# A nanobody against the mRNA interferase MazF

The starting design was a 121-residue nanobody with no reliably predicted position on its target, the mRNA interferase MazF from an unclassified Candidatus Kentron. All structures and rankings here were computed, and none was checked by experiment.

Target sequence: MPSMTTYNFGDVVLVGFPFTDLQTTKKRPAVVISRKTYQQNRPDVILMAVTSRIRQPLATGEAMLKDWQVAGLARPSVLKPLIATLEQRRIVKVMGRLSVADMADLDVLIQTILGNSPHE

Starting nanobody: QVQLVESGGGLVQAGGSLRLSCTASGYTGAFSSMAWYRQAPGKERELVAAISSGGYTEYADSVKGRFTISRDNTKNTVSLQMDSLKPEDTAVYYCNARIFDAETGRRVDFWGQGTQVTVSS

Computed backbone of the complex, before any changes:
Amino acid sequence: MPSMTTYNFGDVVLVGFPFTDLQTTKKRPAVVISRKTYQQNRPDVILMAVTSRIRQPLATGEAMLKDWQVAGLARPSVLKPLIATLEQRRIVKVMGRLSVADMADLDVLIQTILGNSPHE
Amino acid sequence: QVQLVESGGGLVQAGGSLRLSCTASGYTGAFSSMAWYRQAPGKERELVAAISSGGYTEYADSVKGRFTISRDNTKNTVSLQMDSLKPEDTAVYYCNARIFDAETGRRVDFWGQGTQVTVSS
């Protein structure tokens, strides 16, 4: 059976769909945050926004990507807590993948801002 | 105070193996990532391998297939199994651990004092 293209958690992708904080419909980088198992039975991926518009101090839920160049980004970039579900066909290409250090920070970021923690 | 203590370094002949270990004390939480870096004389410190608390791993190209990083989150210990060692692997190896605070975006890195690995031909 042909399968839908699936992406790994932490893949940096170029998307043609605007995020809320984007001013245009131009293509923008984003990070895949959905699991492959989620993607295998759906035509969608869940993405977290990346922006090179950096303001200090960072807001709650933001994280600077330390290894942005290895990830395939052209400029220093920040993860923002702008999350969207997009059809997989909206992904133009894979730009790269977060370093393990940045992926670890992403995982902590997601657990901090999303979900229902029994310890809160 | 967080302290990282490396062990397992030493002298080994080319083709041999060593296992480095690093234990963090003074912190009861989980580090977001732990890693091994190395620095040879006259060279910059470079990443050798990293591992996240979730188990994602990364390796320098020069060590892929020869080195294996692992961690035990309950003991805050990271290990590096080094097989098929080469003279160019000679360096001081440093343990690194990171705490990341997602609410503030702050990162704190901790470093060990290093352990010497010498590979003779």
């Amino acid at each position: 059976m042909p399968s839908m293209t699936t992406y790994n958690f932490g893949d940096v992708v170029l998307v043609g769909f605007p995020f809320t904080d984007l001013q245009t419909t131009k293509k923008r980088p984003a990070v895949v945050i959905s699991r492959k198992t989620y993607q295998q039975n759906r035509p969608d991926v869940i993405l977290m926004a990346v922006t090179s518009r950096i303001r200090q101090p960072l807001a709650t839920g933001e994280a600077m990507l330390k290894d942005w160049q290895v990830a395939g980004l052209a400029r220093p970039s920040v993860l923002k807590p702008l999350i969207a579900t997009l059809e997989q066909r909206r992904i133009v290409k894979v730009m790269g993948r977060l370093s393990v250090a940045d992926m670890a920070d992403l995982d902590v970021l997601i657990q901090t801002i999303l979900g229902n923690s029994p310890h809160e | 105070q967080v302290q990282l203590v490396e062990s397992g370094g030493g002298l080994v002949q080319a083709g041999g193996s060593l296992r480095l270990s690093c234990t963090a004390s003074g912190y009861t939480g989980a580090f977001s990532s732990m890693a091994w870096y190395r620095q040879a004389p006259g060279k910059e410190r470079e990443l050798v391998a990293a591992i996240s608390s979730g188990g994602y791993t990364e390796y320098a190209d020069s060590v892929k297939g020869r080195f294996t990083i692992s961690r035990d989150n309950t003991k805050n210990t990271v290990s590096l199994q080094m097989d098929s060692l080469k003279p160019e692997d000679t360096a001081v190896y440093y343990c690194n651990a990171r705490i990341f605070d997602a609410e503030t975006g702050r990162r704190v890195d901790f470093w060990g004092q290093g352990t010497q690995v010498t590979v003779s031909s």

Numbering is sequential along each chain rather than by an antibody scheme. Every change was in the nanobody, and target residues are marked as MazF. Each mutant was made from, and compared with, the best design so far, called the reference.

1. The first mutant changed S to Y at position 33 in CDR1 and E to Y at position 103 in CDR3. Neither original residue had contacts that could be assigned. The pair was predicted to improve binding greatly and became the reference. Y33 lay against MazF V100 and A101 on a helix, while Y103 packed against MazF T60 and T112 and hydrogen-bonded to T60 through backbone. The rings probably supplied broad surfaces for covering these small side chains, though their contributions could not be separated.

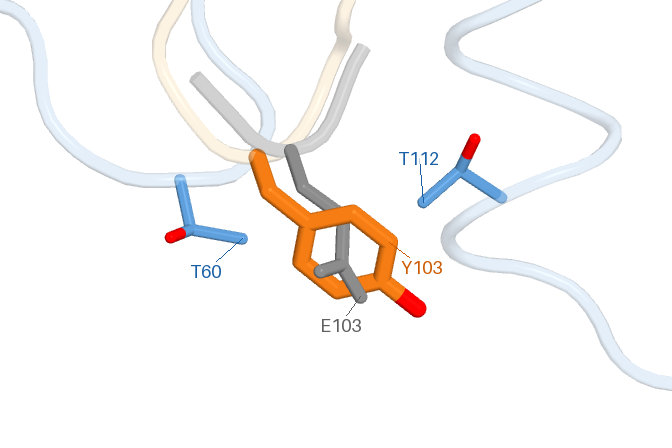
E to Y at position 103 beside MazF T60 and T112, with the old side chain gray, the new one orange and target residues blue. The close-ups each come from a single predicted structure, whose polar contacts are dashed; the text counts only contacts that most of the models share.

2. In CDR3, F to M at position 100 came with A to F at position 102. F100 had rested on MazF A63, D105, V108 and L109. A102 had shared a backbone hydrogen bond with MazF G61 and touched MazF V108, L109 and T112. The mutant ranked far worse and could not be placed reliably. A ring may have crowded position 102, or flexible methionine may have filled the neighboring site poorly.

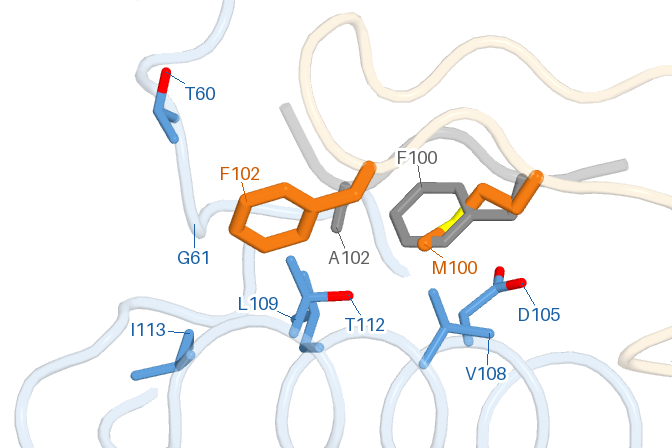
F to M at position 100 and A to F at position 102 near MazF G61, V108, L109 and T112.

3. Next came S to D at position 32 and R to Q at position 98. S32 had touched MazF A104, and R98 had stood near the similarly charged MazF K66. Together the changes were computed to be unfavorable. D32 met MazF V108, and Q98 only grazed the lysine. Placing a carboxylate against a nonpolar side chain may have cost more than relieving the repulsion gained.

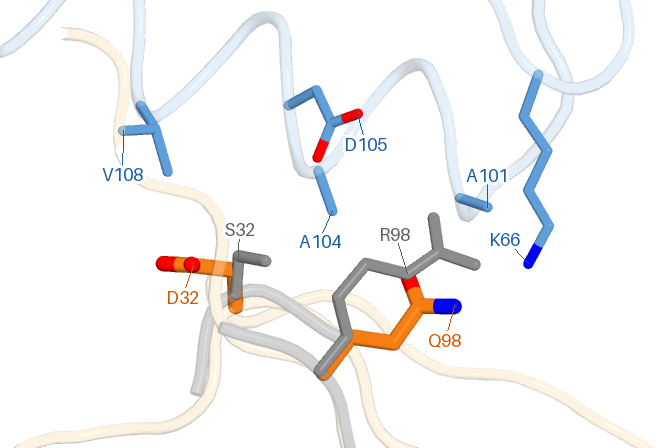
S to D at position 32 and R to Q at position 98 with MazF K66, A104 and V108.

4. This mutant carried Y to E at position 33 and R to Y at position 107 in CDR3. Y33 had covered MazF V100 and A101, while R107 had formed a salt bridge with MazF D105 and a hydrogen bond to the MazF M64 backbone. It ranked far worse, with no dependable pose. Either putting charge on a nonpolar patch or removing the ion pair could have been responsible.

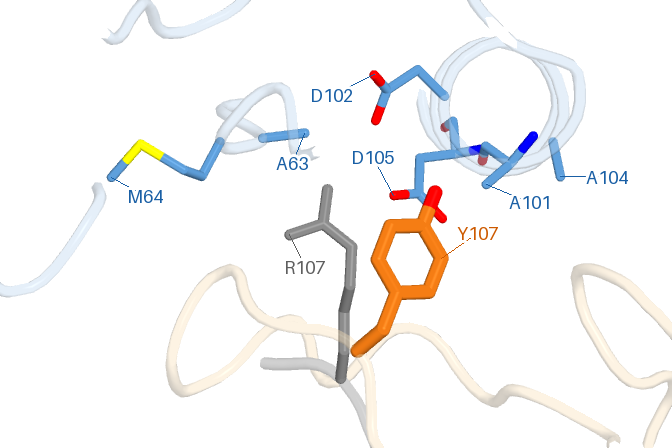
R to Y at position 107, laid onto the reference pose, near MazF M64 and D105.

5. S to W at position 52 in CDR2 accompanied F to N at position 100. The serine had adjoined MazF A104, and the phenylalanine had occupied the patch around MazF V108 and L109. The pair was predicted to impair binding severely, and the placement became uncertain. Asparagine was probably too polar for that patch, and tryptophan may have lacked room.

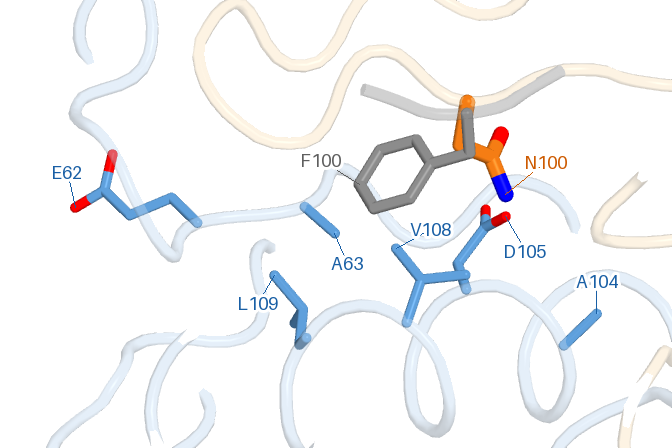
F to N at position 100, laid onto the reference pose, near MazF A63, D105, V108 and L109.

6. The changes were Y to W at position 33, T to N at position 104 and G to I at position 105. Y33 had lain on MazF V100 and A101, whereas T104 and G105 had only brushed MazF L58 and E62, respectively. The ranking was far worse, and no trustworthy pose emerged. The larger ring may have fitted badly, or replacing glycine may have restricted the CDR3 backbone.

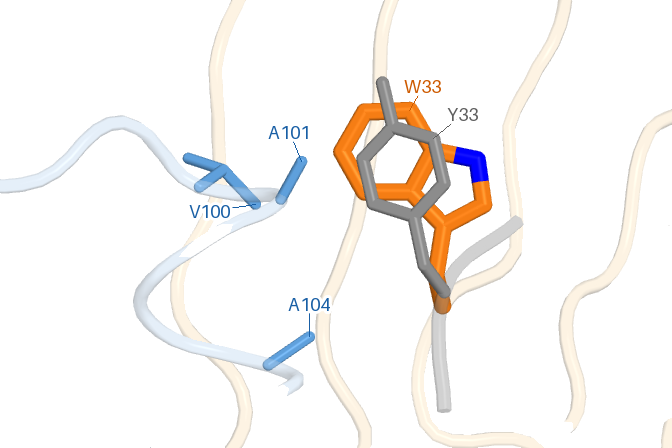
Y to W at position 33 beside MazF V100, A101 and A104.

7. CDR3 received A to L at position 102, T to N at position 104 and R to T at position 107. The old residues had, in turn, bonded to MazF G61, skimmed MazF L58 and paired with MazF D105. This set was computed to be strongly unfavorable, leaving the pose unresolved. Loss of the salt bridge and added bulk at position 102 were both plausible causes.

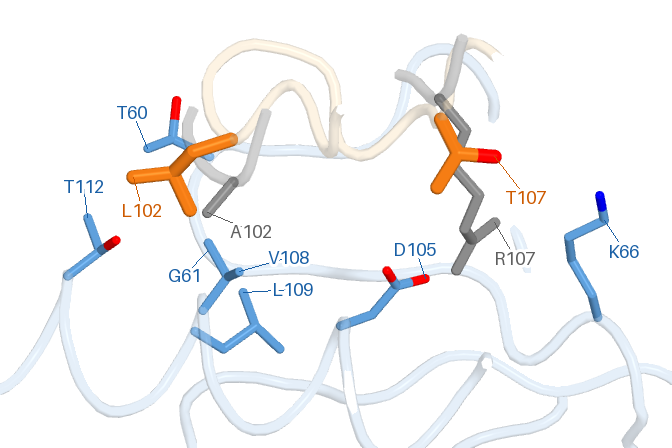
A to L at position 102 and R to T at position 107 near MazF G61, D105 and T112.

8. Y to T at position 33, Y to F at position 56 and F to I at position 100 were combined. Y56, in CDR2, had packed against MazF F9 and M103, and the other two rings had covered MazF V100 and V108 and their neighbors. The mutant ranked far worse and had no settled orientation. Threonine and isoleucine, both branched close to the backbone, may have matched the helix poorly; the lost hydroxyl's role was unclear.

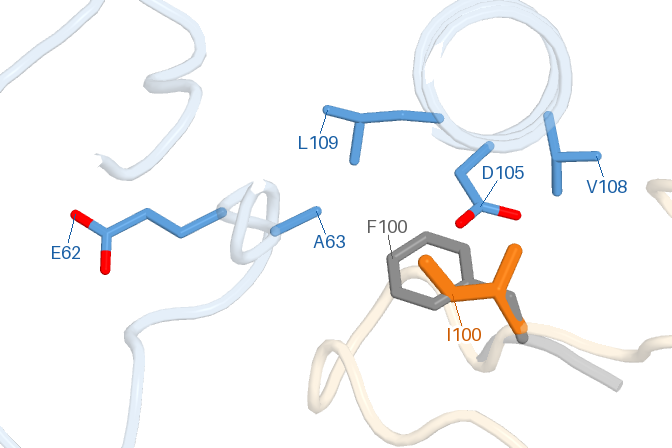
F to I at position 100 near MazF A63, D105, V108 and L109.

9. R to L at position 98, near MazF K66, joined A to I at position 102, beside MazF G61, V108, L109 and T112. The prediction was for impaired binding. L98 made no lasting contact, and I102 kept the bond to MazF G61 but left MazF V108. Although R107 gained a salt bridge to MazF D102, the bulkier residue at position 102 may have seated the loop less well.

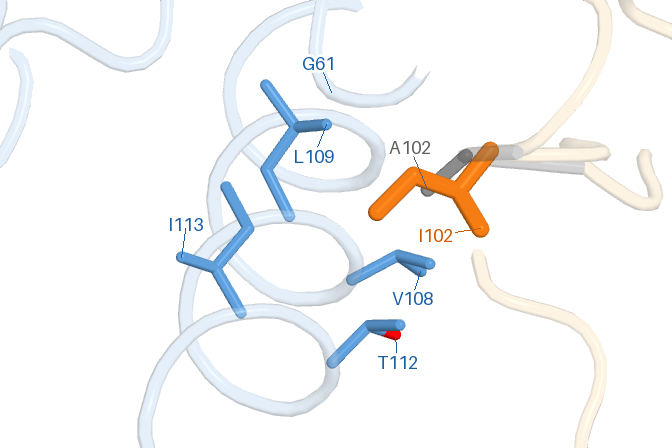
A to I at position 102 near MazF G61, V108, L109 and T112.

10. In CDR2, S to I at position 52 came with E to F at position 58. S52 had touched MazF A104, and E58 had both packed against MazF V100 and hydrogen-bonded to its backbone. This mutant ranked worse. I52 additionally reached MazF M103, but F58 kept only the packing. Elsewhere, S53 gained a hydrogen bond to MazF D107 and Y56 left MazF F9. The new contacts apparently did not repay those lost.

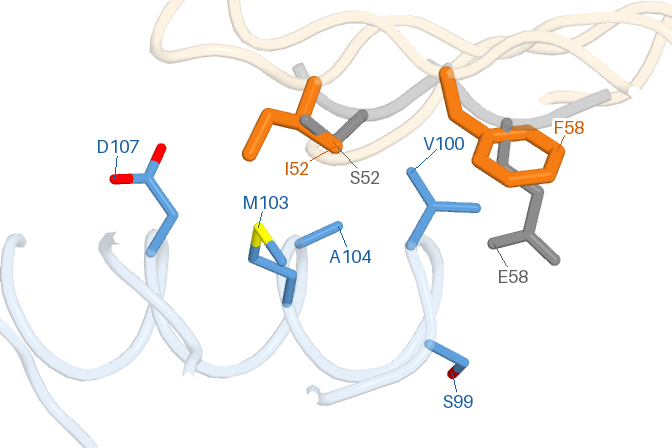
S to I at position 52 and E to F at position 58 near MazF V100, M103 and A104.

11. R to A at position 98 was paired with F to L at position 100. The arginine had neighbored MazF K66, and the ring had covered MazF A63, D105, V108 and L109. The result was computed to be favorable and became the reference. L100 touched the same residues and A98 made no persistent contact, while A102 left MazF L109 and R107 lost its bond to MazF M64. Leucine may have fitted better. Relief of repulsion may also have helped, but it had not sufficed in mutants 3 and 9.

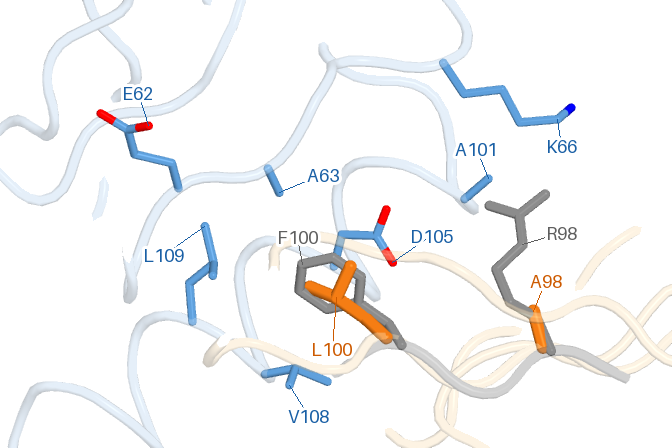
R to A at position 98 and F to L at position 100 near MazF K66, D105, V108 and L109.

12. This mutant had Y to Q at position 33, L to F at position 100 and G to L at position 105. Y33 and L100 had packed along the MazF helix, and G105 had grazed MazF L58 and E62. It ranked far worse and could not be docked with confidence. Since F100 had previously supported a pose, losing the tyrosine or the glycine seemed the likelier cause.

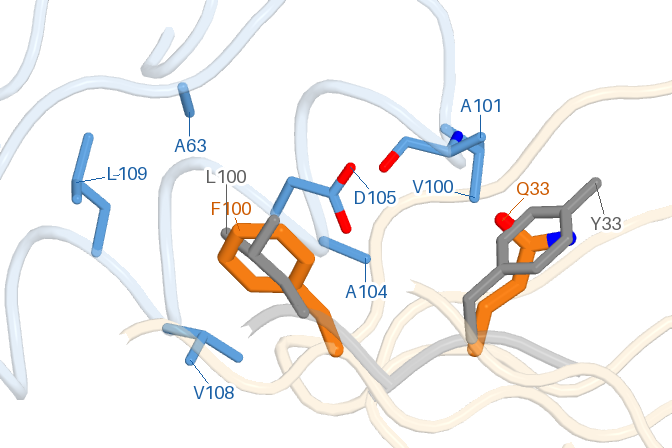
Y to Q at position 33 and L to F at position 100 near MazF V100, A101, V108 and L109.

13. I to D at position 51, which had lightly touched MazF V100, accompanied A to L at position 102, which had bonded to MazF G61 and touched MazF T112. The changes were predicted to impair binding. D51 remained marginal, and L102 kept only the contact with MazF T112. G105 gained a backbone bond to MazF M64, but Y103 left MazF T60 and L100 left MazF L109, suggesting that leucine at position 102 had displaced CDR3.

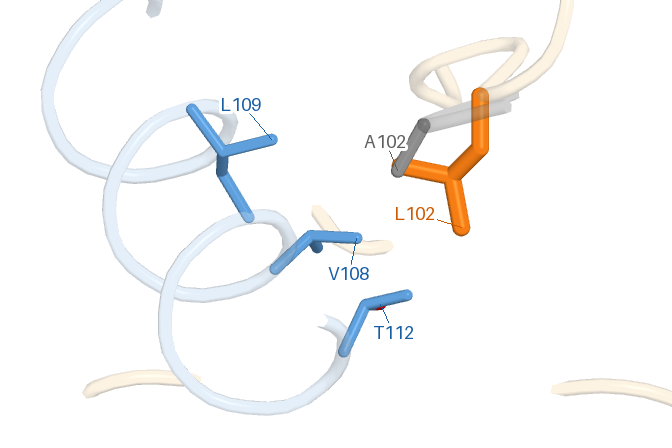
A to L at position 102 near MazF V108, L109 and T112.

14. T to I at position 57 and T to D at position 104 replaced residues that had just reached MazF V100 and L58, respectively. The ranking was essentially unchanged, and the reference was kept. Both new side chains stayed peripheral, which probably explained the tolerance. A new backbone-to-backbone bond between Y103 and MazF T60 brought no evident benefit.

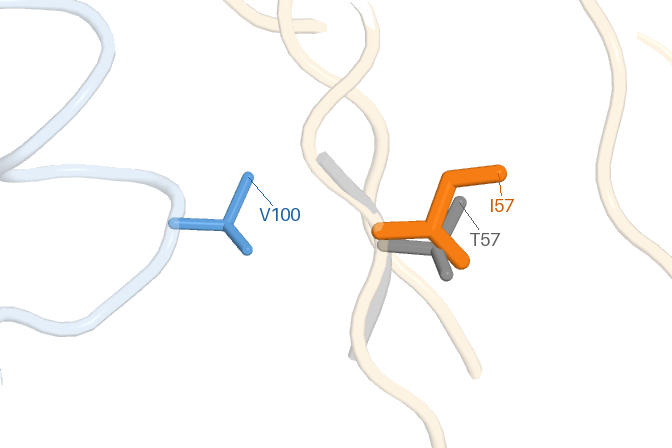
T to I at position 57 beside MazF V100.

15. CDR1 received S to N at position 32 and Y to L at position 33, where the old residues had touched MazF A104 and MazF V100 and A101, respectively. The mutant ranked worse. N32 added packing on MazF V108 and a hydrogen bond to MazF D105, L33 extended to MazF A104, and Y37 bonded to MazF K66. These added contacts did not explain the decline.

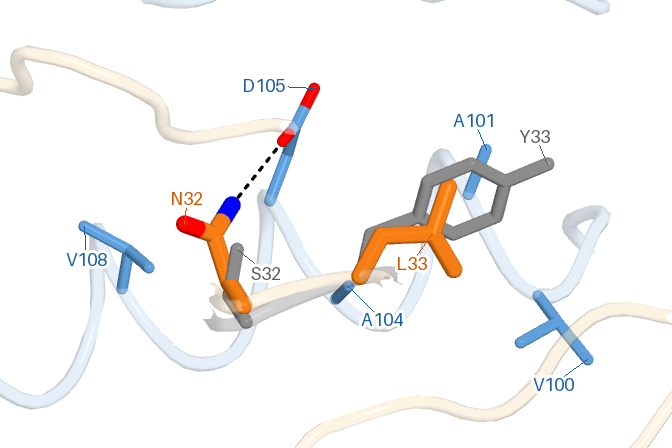
S to N at position 32 and Y to L at position 33 near MazF V100, A101, A104, D105 and V108.

16. Y to S at position 33 came with A to L at position 102. The tyrosine had covered MazF V100 and A101, and the alanine had met MazF G61 and T112. The combination was computed to be unfavorable. S33 scarcely reached the helix, the bond to MazF G61 disappeared, and Y103 left MazF T60 and T112, although new hydrogen bonds formed elsewhere. The resemblance to mutant 13 again suggested crowding at position 102.

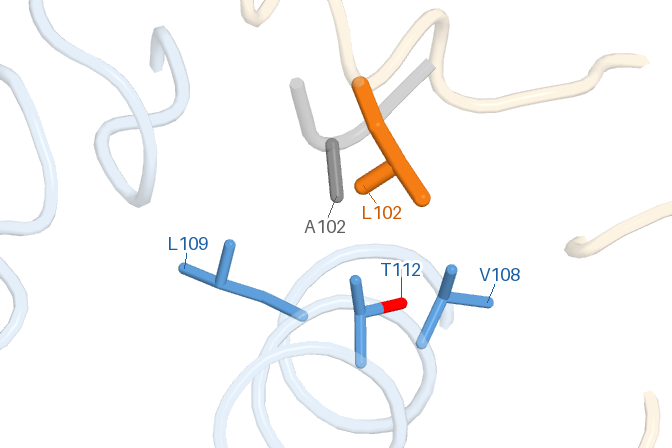
A to L at position 102 beside MazF V108, L109 and T112.

17. Y to T at position 103 was combined with R to Y at position 107. Y103 had engaged MazF T60 and T112, and R107 had touched MazF K66 and paired with MazF D105. Binding was predicted to be greatly impaired. T103 kept the hydrogen bond but none of the packing, and Y107 touched its predecessor's partners without a salt bridge. Both losses probably mattered.

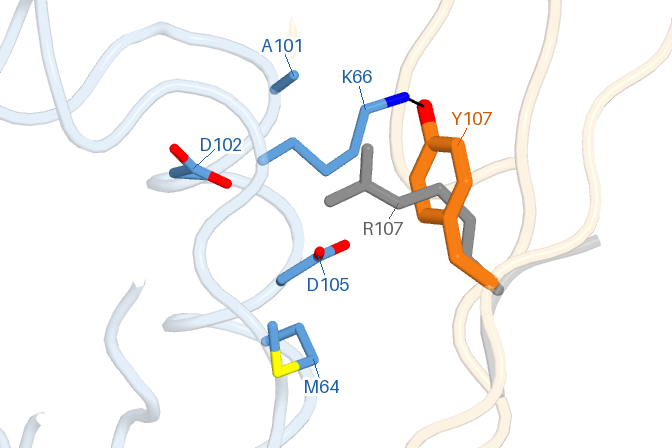
R to Y at position 107 near MazF K66 and D105.

18. The changes were A to T at position 30, S to A at position 53 and A to G at position 102. Only A102 had made consistent contacts, with MazF G61 and T112. The mutant ranked better and became the reference. T30 and A53 had no regular partners, G102 kept only the backbone bond to MazF G61, and R107 left MazF K66. Glycine may have eased a tight approach, but its effect was not isolated.

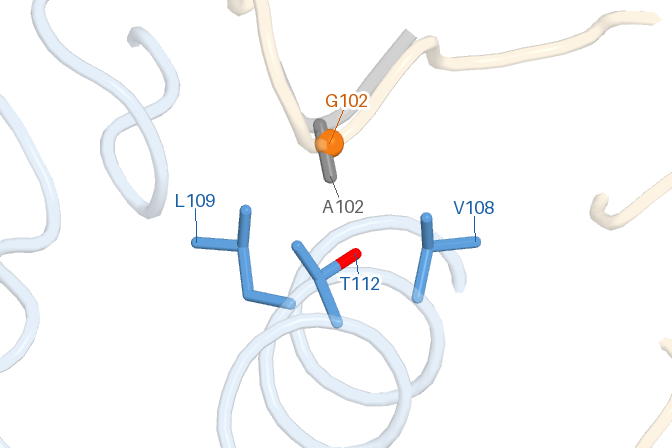
A to G at position 102 near MazF V108, L109 and T112.

Mutant 18 was the best design overall. It ranked far better than the start, had a confidently predicted interface, and carried T30, Y33, A53, A98, L100, G102 and Y103 from mutants 1, 11 and 18.

Final nanobody: QVQLVESGGGLVQAGGSLRLSCTASGYTGTFSYMAWYRQAPGKERELVAAISAGGYTEYADSVKGRFTISRDNTKNTVSLQMDSLKPEDTAVYYCNAAILDGYTGRRVDFWGQGTQVTVSS

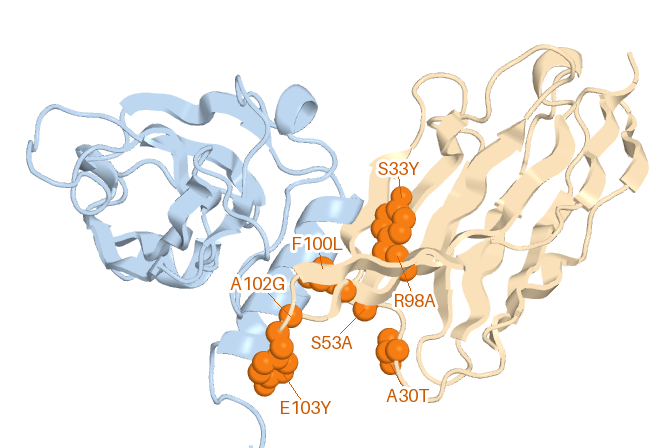
The final complex, with MazF pale blue, the nanobody pale orange and side chains that differ from the start as orange spheres.

The predictions favored a binder that covered the MazF helix from V100 to T112 and hydrogen-bonded to the loop at MazF T60 and G61. On the helix, they favored tyrosine at position 33 over MazF V100 and A101, and leucine, or earlier phenylalanine, at position 100 against MazF V108 and L109. R107 supplied the positive charge for MazF D105. CDR2 contributed small residues at positions 50 and 52, Y56 against MazF F9 and M103, and E58 bonded to the MazF V100 backbone. At the loop, they favored glycine or alanine at position 102, followed by tyrosine spanning MazF T60 and T112.

Because changes always came in groups, the cautions remained inferences. The predictions disfavored bulk at position 102, polar residues at position 100, and replacement of Y33, G105 or R107. Additional contacts alone did not ensure a better rank.